Engineer: The target is a protein-tyrosine-phosphatase from Hyphomicrobiales, and the design is a 64-residue minibinder.

Target sequence: MTEPKIVAFVCLHGSAKSLIAAEYFSRLAQARGLELSGTTSGPEPDAEVPSNVIEGLLGRGIDARHRVPERVSAPALARAGHIVSFGCDLDGFVGANRAIERWDDCPAVSDDFDIAWTFITGRVGQLFDRLTAEV

Starting binder: QFFSLSPEEILEIMEQINQEFYRYLKENGIDPLKNEAFYALVEANQALYDLAGEYQREQRRRRQ

Co-folded model of the target and the binder:
Amino acid sequence: MTEPKIVAFVCLHGSAKSLIAAEYFSRLAQARGLELSGTTSGPEPDAEVPSNVIEGLLGRGIDARHRVPERVSAPALARAGHIVSFGCDLDGFVGANRAIERWDDCPAVSDDFDIAWTFITGRVGQLFDRLTAEV
Amino acid sequence: QFFSLSPEEILEIMEQINQEFYRYLKENGIDPLKNEAFYALVEANQALYDLAGEYQREQRRRRQ
Repeated sequence: MTEPKIVAFVCLHGSAKSLIAAEYFSRLAQARGLELSGTTSGPEPDAEVPSNVIEGLLGRGIDARHRVPERVSAPALARAGHIVSFGCDLDGFVGANRAIERWDDCPAVSDDFDIAWTFITGRVGQLFDRLTAEV
Repeated sequence: QFFSLSPEEILEIMEQINQEFYRYLKENGIDPLKNEAFYALVEANQALYDLAGEYQREQRRRRQ
């Protein structure tokens, strides 16, 4: 049995930037038939995904109606093969030597969903290519 | 020829279709969050991505 490789996407609230990233990463992996997946969490999770995010994702073919933002956990991050943060503080959740890819320059989703979508899917595509590069 | 498209091309095509349907609903005063046909389209996307993945796995097996 093969364990899927996990990329953990983390933003402050676990309900917008990291959700978009994880959903796009997982769908690209699915369309390539690869056992890779993205996860979403935040150190200060919202009670629910905001309706503007649900609507924006629906317009991009992603059903987020039943998603519940999850609190980041050290065990979950330890199981991830790669961690991406959107500018949130992960002290206390990762070991001091854990490498974290930082996308601190990501535009706010609430300012313009389409601009944030384009930024995030571009970065996720580049990351996916790096993680799946073959000889 | 659809499954000979790259995964990125498949995602782009489906994104365009979803955006057009979303725009239609909004322009006609229909709440996209309550539209059953829209959620059916999203479910169909999922099935299509699964089939694309099966095709990609089969092509990799044939090359080994």

Where does the binder sit?

Analyst: Its two helices lie across target residues Y24 to G33 and E55 to R65, a surface mixing arginines, leucines and glycines. The structures and the effects of each swap are computed predictions, not measurements.

Engineer: Would E8N with G53V be a step backward for this binder?

Analyst: Yes, predicted binding worsens greatly, and no reliable pose emerges. In the parent sequence, our best design so far, binder E8 forms a salt bridge with target R32, and G53 makes a backbone hydrogen bond with target A31. Asparagine removes the charge and valine may crowd that close approach, so either could be responsible.

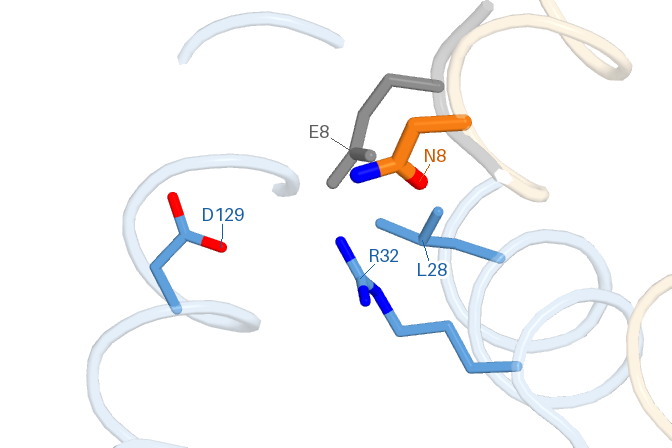
E8N is overlaid on the earlier pose near target L28, R32 and D129, with the old side chain gray, the new one orange and the target's residues blue. Dashes in these pictures mark polar contacts in a single prediction; the discussion ignores those that don't recur across predictions.

Engineer: Following Q46W, how does the variant compare with the parent sequence?

Analyst: It is predicted to bind better, and the swap is kept. On the binder's second helix, Q46 hydrogen-bonds to target Q30. Tryptophan rests against that residue and makes a backbone hydrogen bond to it, perhaps covering more surface while keeping a polar link.

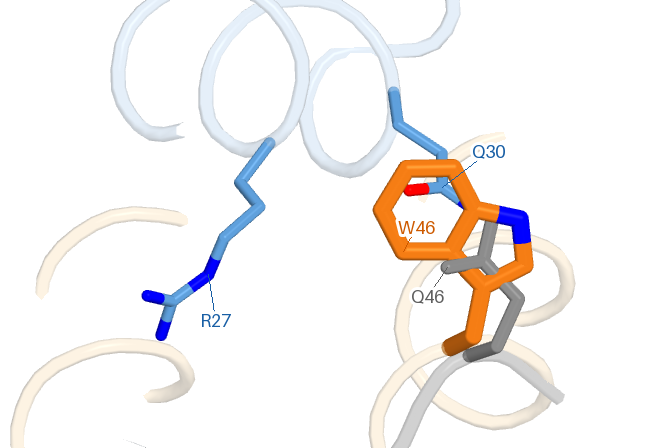
Q46W is shown beside target R27 and Q30.

Engineer: Does L11I with Q56E reduce the binder's hold?

Analyst: No, the modelled hold becomes firmer, and both carry forward. On the first helix, isoleucine keeps leucine's contacts with target R27 and L28 but trades Y24 for A31. Binder position 56 still lies against target R32, where a negative charge may be welcome. Binder E15 also switches its salt bridge from target R60 to R27. Neither swap can be credited alone.

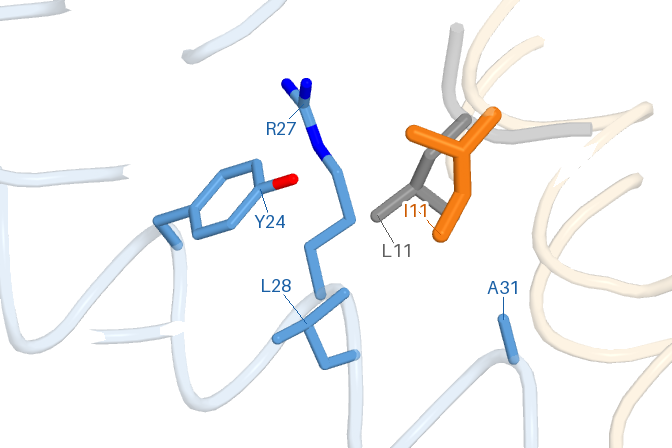
L11I is shown among target Y24, R27, L28 and A31.

Engineer: Are N18H, F38W, Y39H and A52R together likely to strengthen binding?

Analyst: No, they are predicted to weaken it severely, leaving no dependable pose. In the parent sequence, binder N18, F38 and Y39 cover the target's L58 to R65 stretch, while A52 meets target A31. Larger side chains at 38 or 52 may not fit, though the cause isn't isolated.

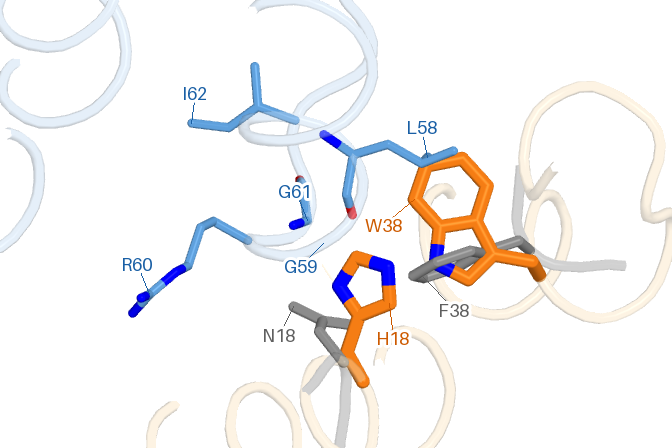
F38W and N18H are overlaid on the earlier pose beside target L58 through I62.

Engineer: Would Y39L with V42P be a step backward?

Analyst: No, the prediction is more like standing still, so neither is kept. Leucine retains tyrosine's contacts with target L58 and R65 but loses D63. Proline picks up target D63 alongside valine's partners, G61 and I62, so the changes may offset each other.

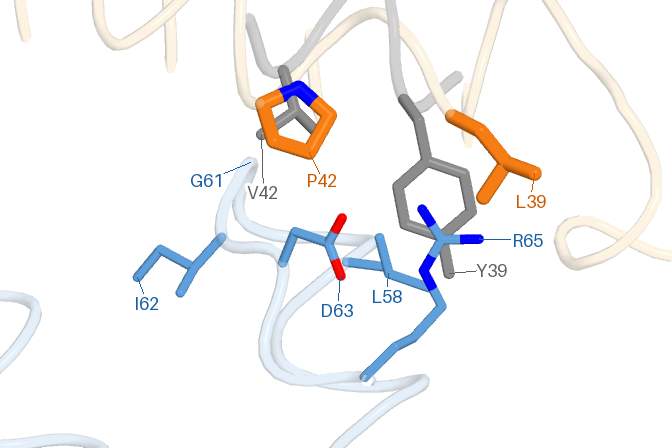
V42P and Y39L appear with target L58, G61, I62, D63 and R65.

Engineer: Following E15W, Q19N, K26H and F38D, how does binding compare?

Analyst: It is predicted to be far worse, with no trustworthy placement. The swaps remove the charges behind two salt bridges, binder E15 to target R27 and binder K26 to target E55. They also shorten binder Q19 beside target G59 and put an acid where F38 covers target L58. Any of these could hurt.

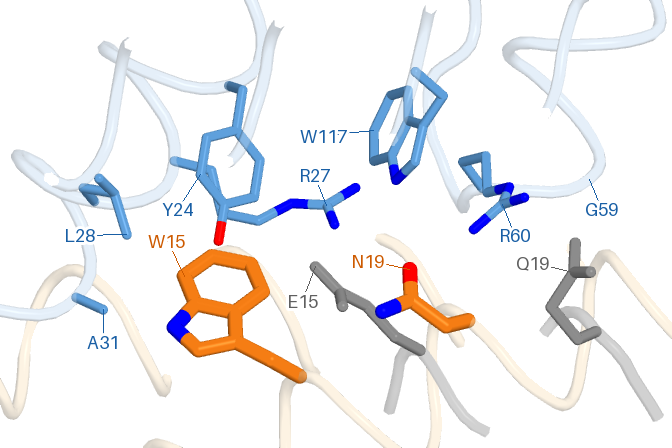
Q19N and E15W are overlaid on the earlier pose near target R27, G59, R60 and W117.

Engineer: Do Y22L, Y39R, A52L and G53L loosen the hold?

Analyst: Yes, the computed hold is greatly reduced, and the binder sits differently. Its positions 39 and 52 lose steady contact, and 22 exchanges target E55 and G59 for L58. Binder L53 meets target L28 in place of glycine's backbone bond to A31. Plausibly, the leucines keep the second helix from approaching closely.

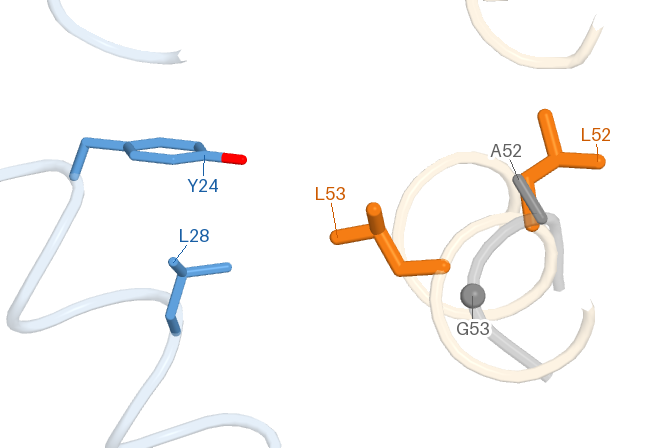
G53L and A52L appear near target Y24 and L28, with the old binder overlaid on the new pose.

Engineer: Are I11F, Y39H, Y49F and A52E likely to strengthen binding?

Analyst: No, a large weakening is predicted, and the pose is uncertain. In the parent sequence, binder I11, Y49 and A52 all gather around target A31, while Y39 lies over target L58. Extra bulk or a buried charge near that alanine could be costly.

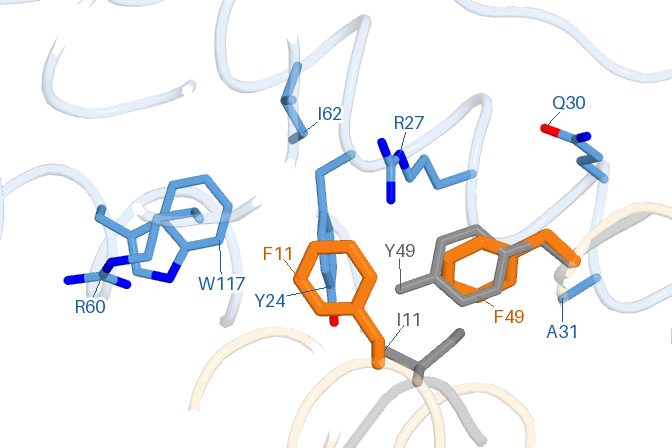
I11F and Y49F are shown with target residues including Y24, R27, Q30 and A31.

Engineer: Would E8R with I11S be a step backward?

Analyst: Yes, modelled binding worsens sharply. Binder position 8 trades its salt bridge with target R32 for one with D129, plus a hydrogen bond to the G125 backbone. Serine hydrogen-bonds to target R27 but gives up isoleucine's packing against R27, L28 and A31. The new polar links apparently cannot replace what is lost.

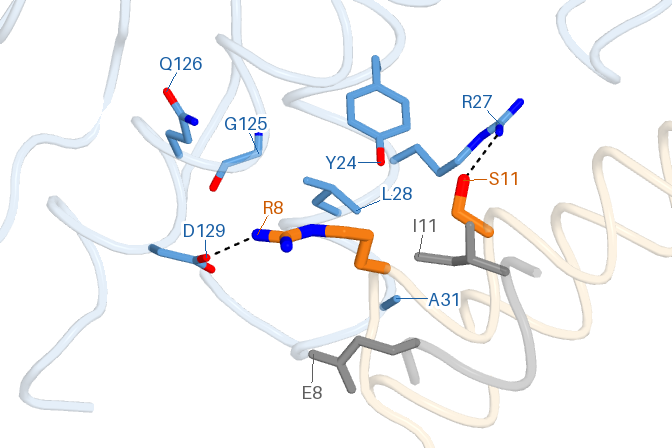
I11S and E8R appear with target R27, L28, A31, G125 and D129.

Engineer: Following A47K, how does the variant compare?

Analyst: It is expected to bind comparably, and the parent sequence stays. Neither alanine nor lysine at this second-helix position touches the target consistently, which probably explains the tolerance.

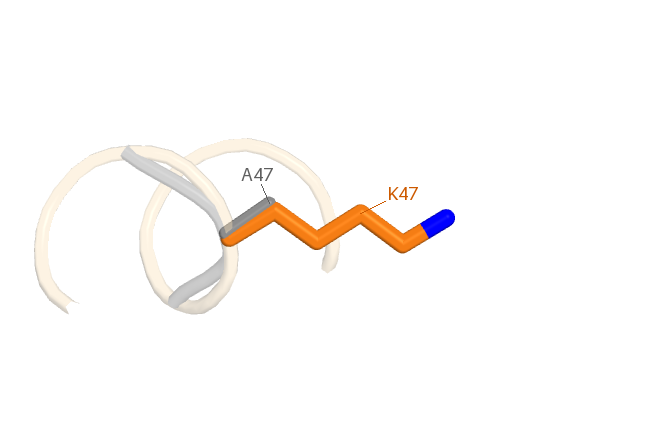
A47K is shown with no target residue close enough to draw.

Engineer: Do N18Q, Q19Y, P32W and A52F reduce the hold?

Analyst: Yes, the predicted hold is reduced, despite new contacts. Binder Q18 hydrogen-bonds to the backbone of target G59 and R60, Y19 reaches target D114, and loop residue W32 leans on target E55 and L58. However, binder F52 only grazes target A31, P7 leaves target A31 and R32, and E8 loses its salt bridge. Gains at one end seem outweighed at the other.

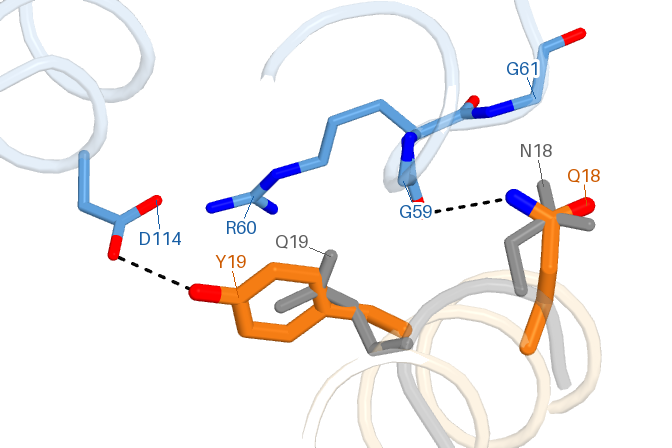
N18Q and Q19Y are shown beside target G59, R60, G61 and D114.

Engineer: Is E36F likely to strengthen binding?

Analyst: No, it is predicted to weaken it. Binder E36, on the second helix, only brushes target R65, and phenylalanine makes no lasting contact. Binder Y22 and K26 also lose their polar links to target E55. A lost attraction to the arginine is possible, but the contacts don't settle the cause.

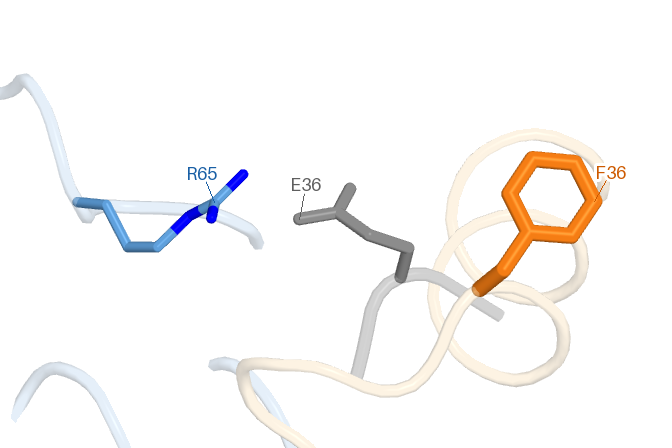
E36F is shown near target R65.

Engineer: Would E8Q, Q19D, Y39D and R60W set the binder back?

Analyst: Yes, computed binding worsens drastically, with no convincing pose. In the parent sequence, binder E8 pairs with target R32, and the binder's own R60 hydrogen-bonds to the backbone of target R32 and G33. Both lose their charge, while short aspartates at 19 and 39 may sacrifice packing against target R60 and L58. Their separate effects are unknown.

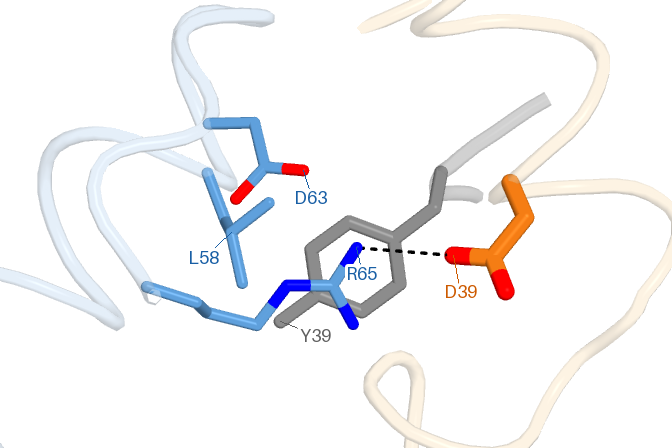
Y39D appears with target L58, D63 and R65.

Engineer: Following N18S, Q19L, F38M and W46Q, how does binding compare?

Analyst: It is predicted to be better, and this variant becomes the parent sequence. Binder S18 only skims target R60 and G61, where asparagine rests more fully. Binder L19 bonds backbone to backbone with target G59, M38 keeps phenylalanine's contact with target L58, and the restored Q46 hydrogen-bonds to target Q30.

Binder Y22 and L33 also settle against target L58, so better nonpolar coverage may help, though no swap is isolated. The polar links to target E55 vanish as they do with E36F, suggesting they are dispensable.

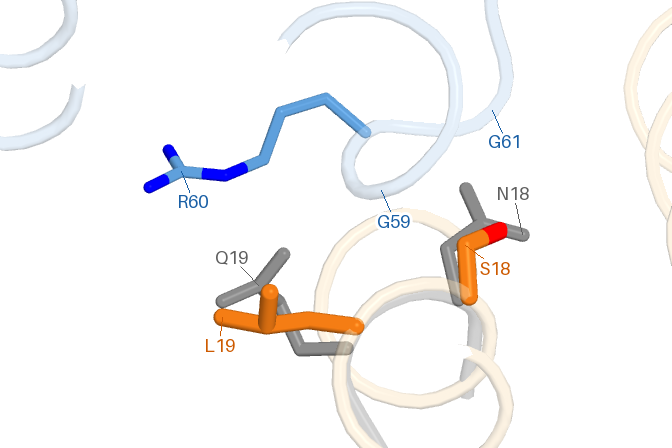
N18S and Q19L are shown beside target G59, R60 and G61.

Engineer: Does Q1S loosen the hold?

Analyst: No, the modelled hold is essentially unaffected, and the swap is not kept. At the binder's N-terminus, neither residue steadily engages the target.

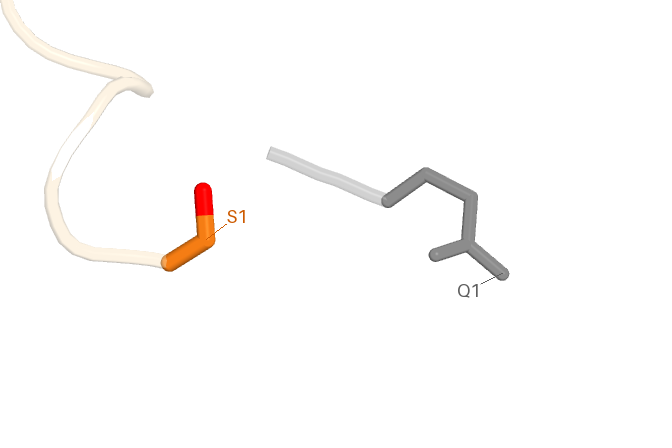
Q1S is shown with the old binder overlaid on the new pose and no target residue nearby.

Engineer: Are the binder swaps Y24F and E36P likely to strengthen binding?

Analyst: No, weaker binding is expected. Neither position holds a stable contact before or after, yet binder P7 leaves target A31 and R32, I11 leaves target R27, and R23 nears the like-charged target R60. Proline may disturb the second helix, but direct contacts offer no explanation.

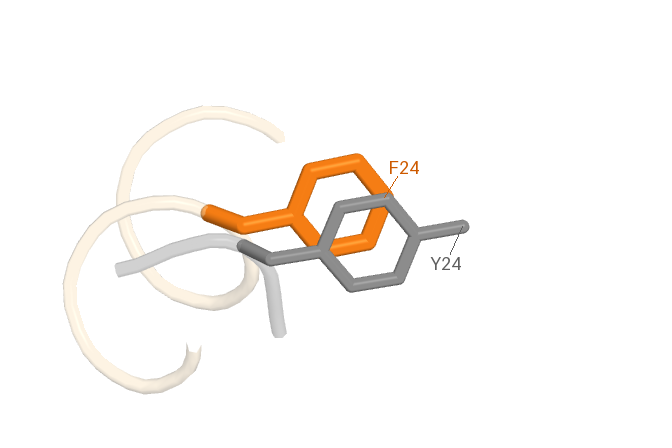
The binder's Y24F is shown with no target residue in range.

Engineer: Would F3A be a step backward?

Analyst: No, predicted binding stands about still, and the parent sequence remains. In the binder's opening loop, neither the ring nor the methyl group has a regular target partner.

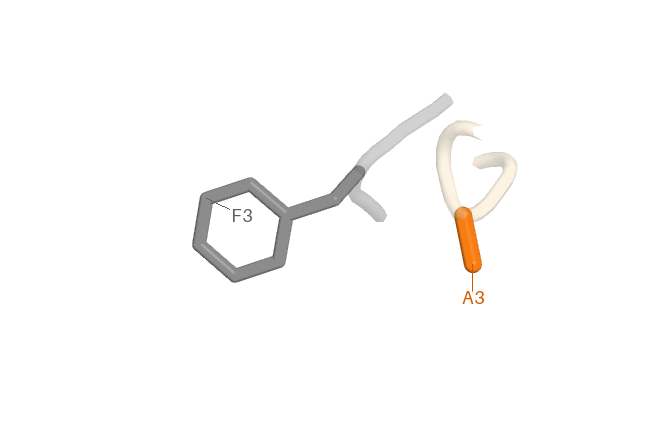
F3A is shown without any nearby target residue.

Engineer: Following E12D and N45Q, how does the variant compare?

Analyst: It is computed to bind comparably, so neither carries forward. Binder position 12 stays acidic and without steady contact. Position 45 goes from brushing target G61 to brushing R27 and R60 too, apparently too lightly to matter.

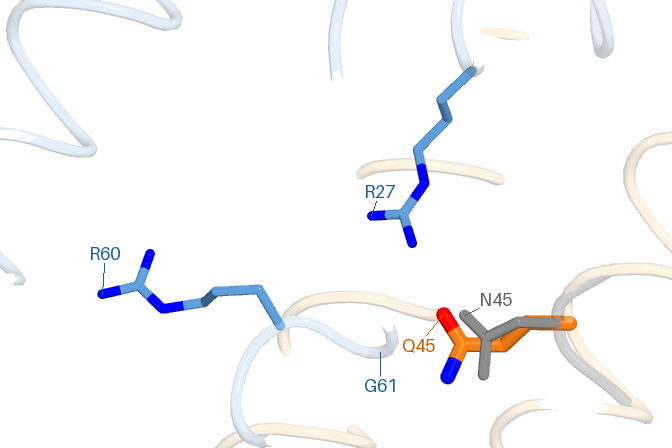
N45Q appears near target R27, R60 and G61.

Engineer: Which design is best overall?

Analyst: The one carrying L11I, N18S, Q19L, F38M and Q56E, with glutamine back at 46. Its predicted binding is far better than the start's, and its interface is modelled with confidence.

Final binder: QFFSLSPEEIIEIMEQISLEFYRYLKENGIDPLKNEAMYALVEANQALYDLAGEYEREQRRRRQ

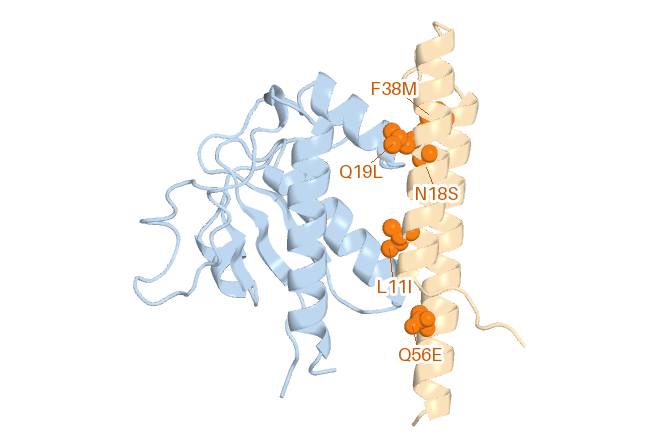
The whole final complex shows the target in pale blue and the binder in pale orange, with side chains that differ from the start as orange spheres.

Engineer: What does this target want from a binder?

Analyst: The predictions favor covering two patches at once. Around target L28 and A31, they favor a branched nonpolar residue at binder position 11, supported by P7 and Y49, with small A52 and G53 allowing a close approach. Polar binder residues border that patch: acidic E8 and E56 by target R32, E15 by target R27, Q46 and D50 by target Q30, and the binder's R60 against the target backbone.

Around target L58 and G61, they favor nonpolar or aromatic binder residues at 22, 33, 38, 39 and 42, with L19 bonding through its backbone to target G59.

They disfavor bulk at binder positions 52 and 53, serine or phenylalanine at 11, and losing the acid at 8, although all of that comes from combined swaps. Binder E36 also seems worth keeping despite its scant contact. Above all, they favor keeping both patches seated over adding contacts to just one.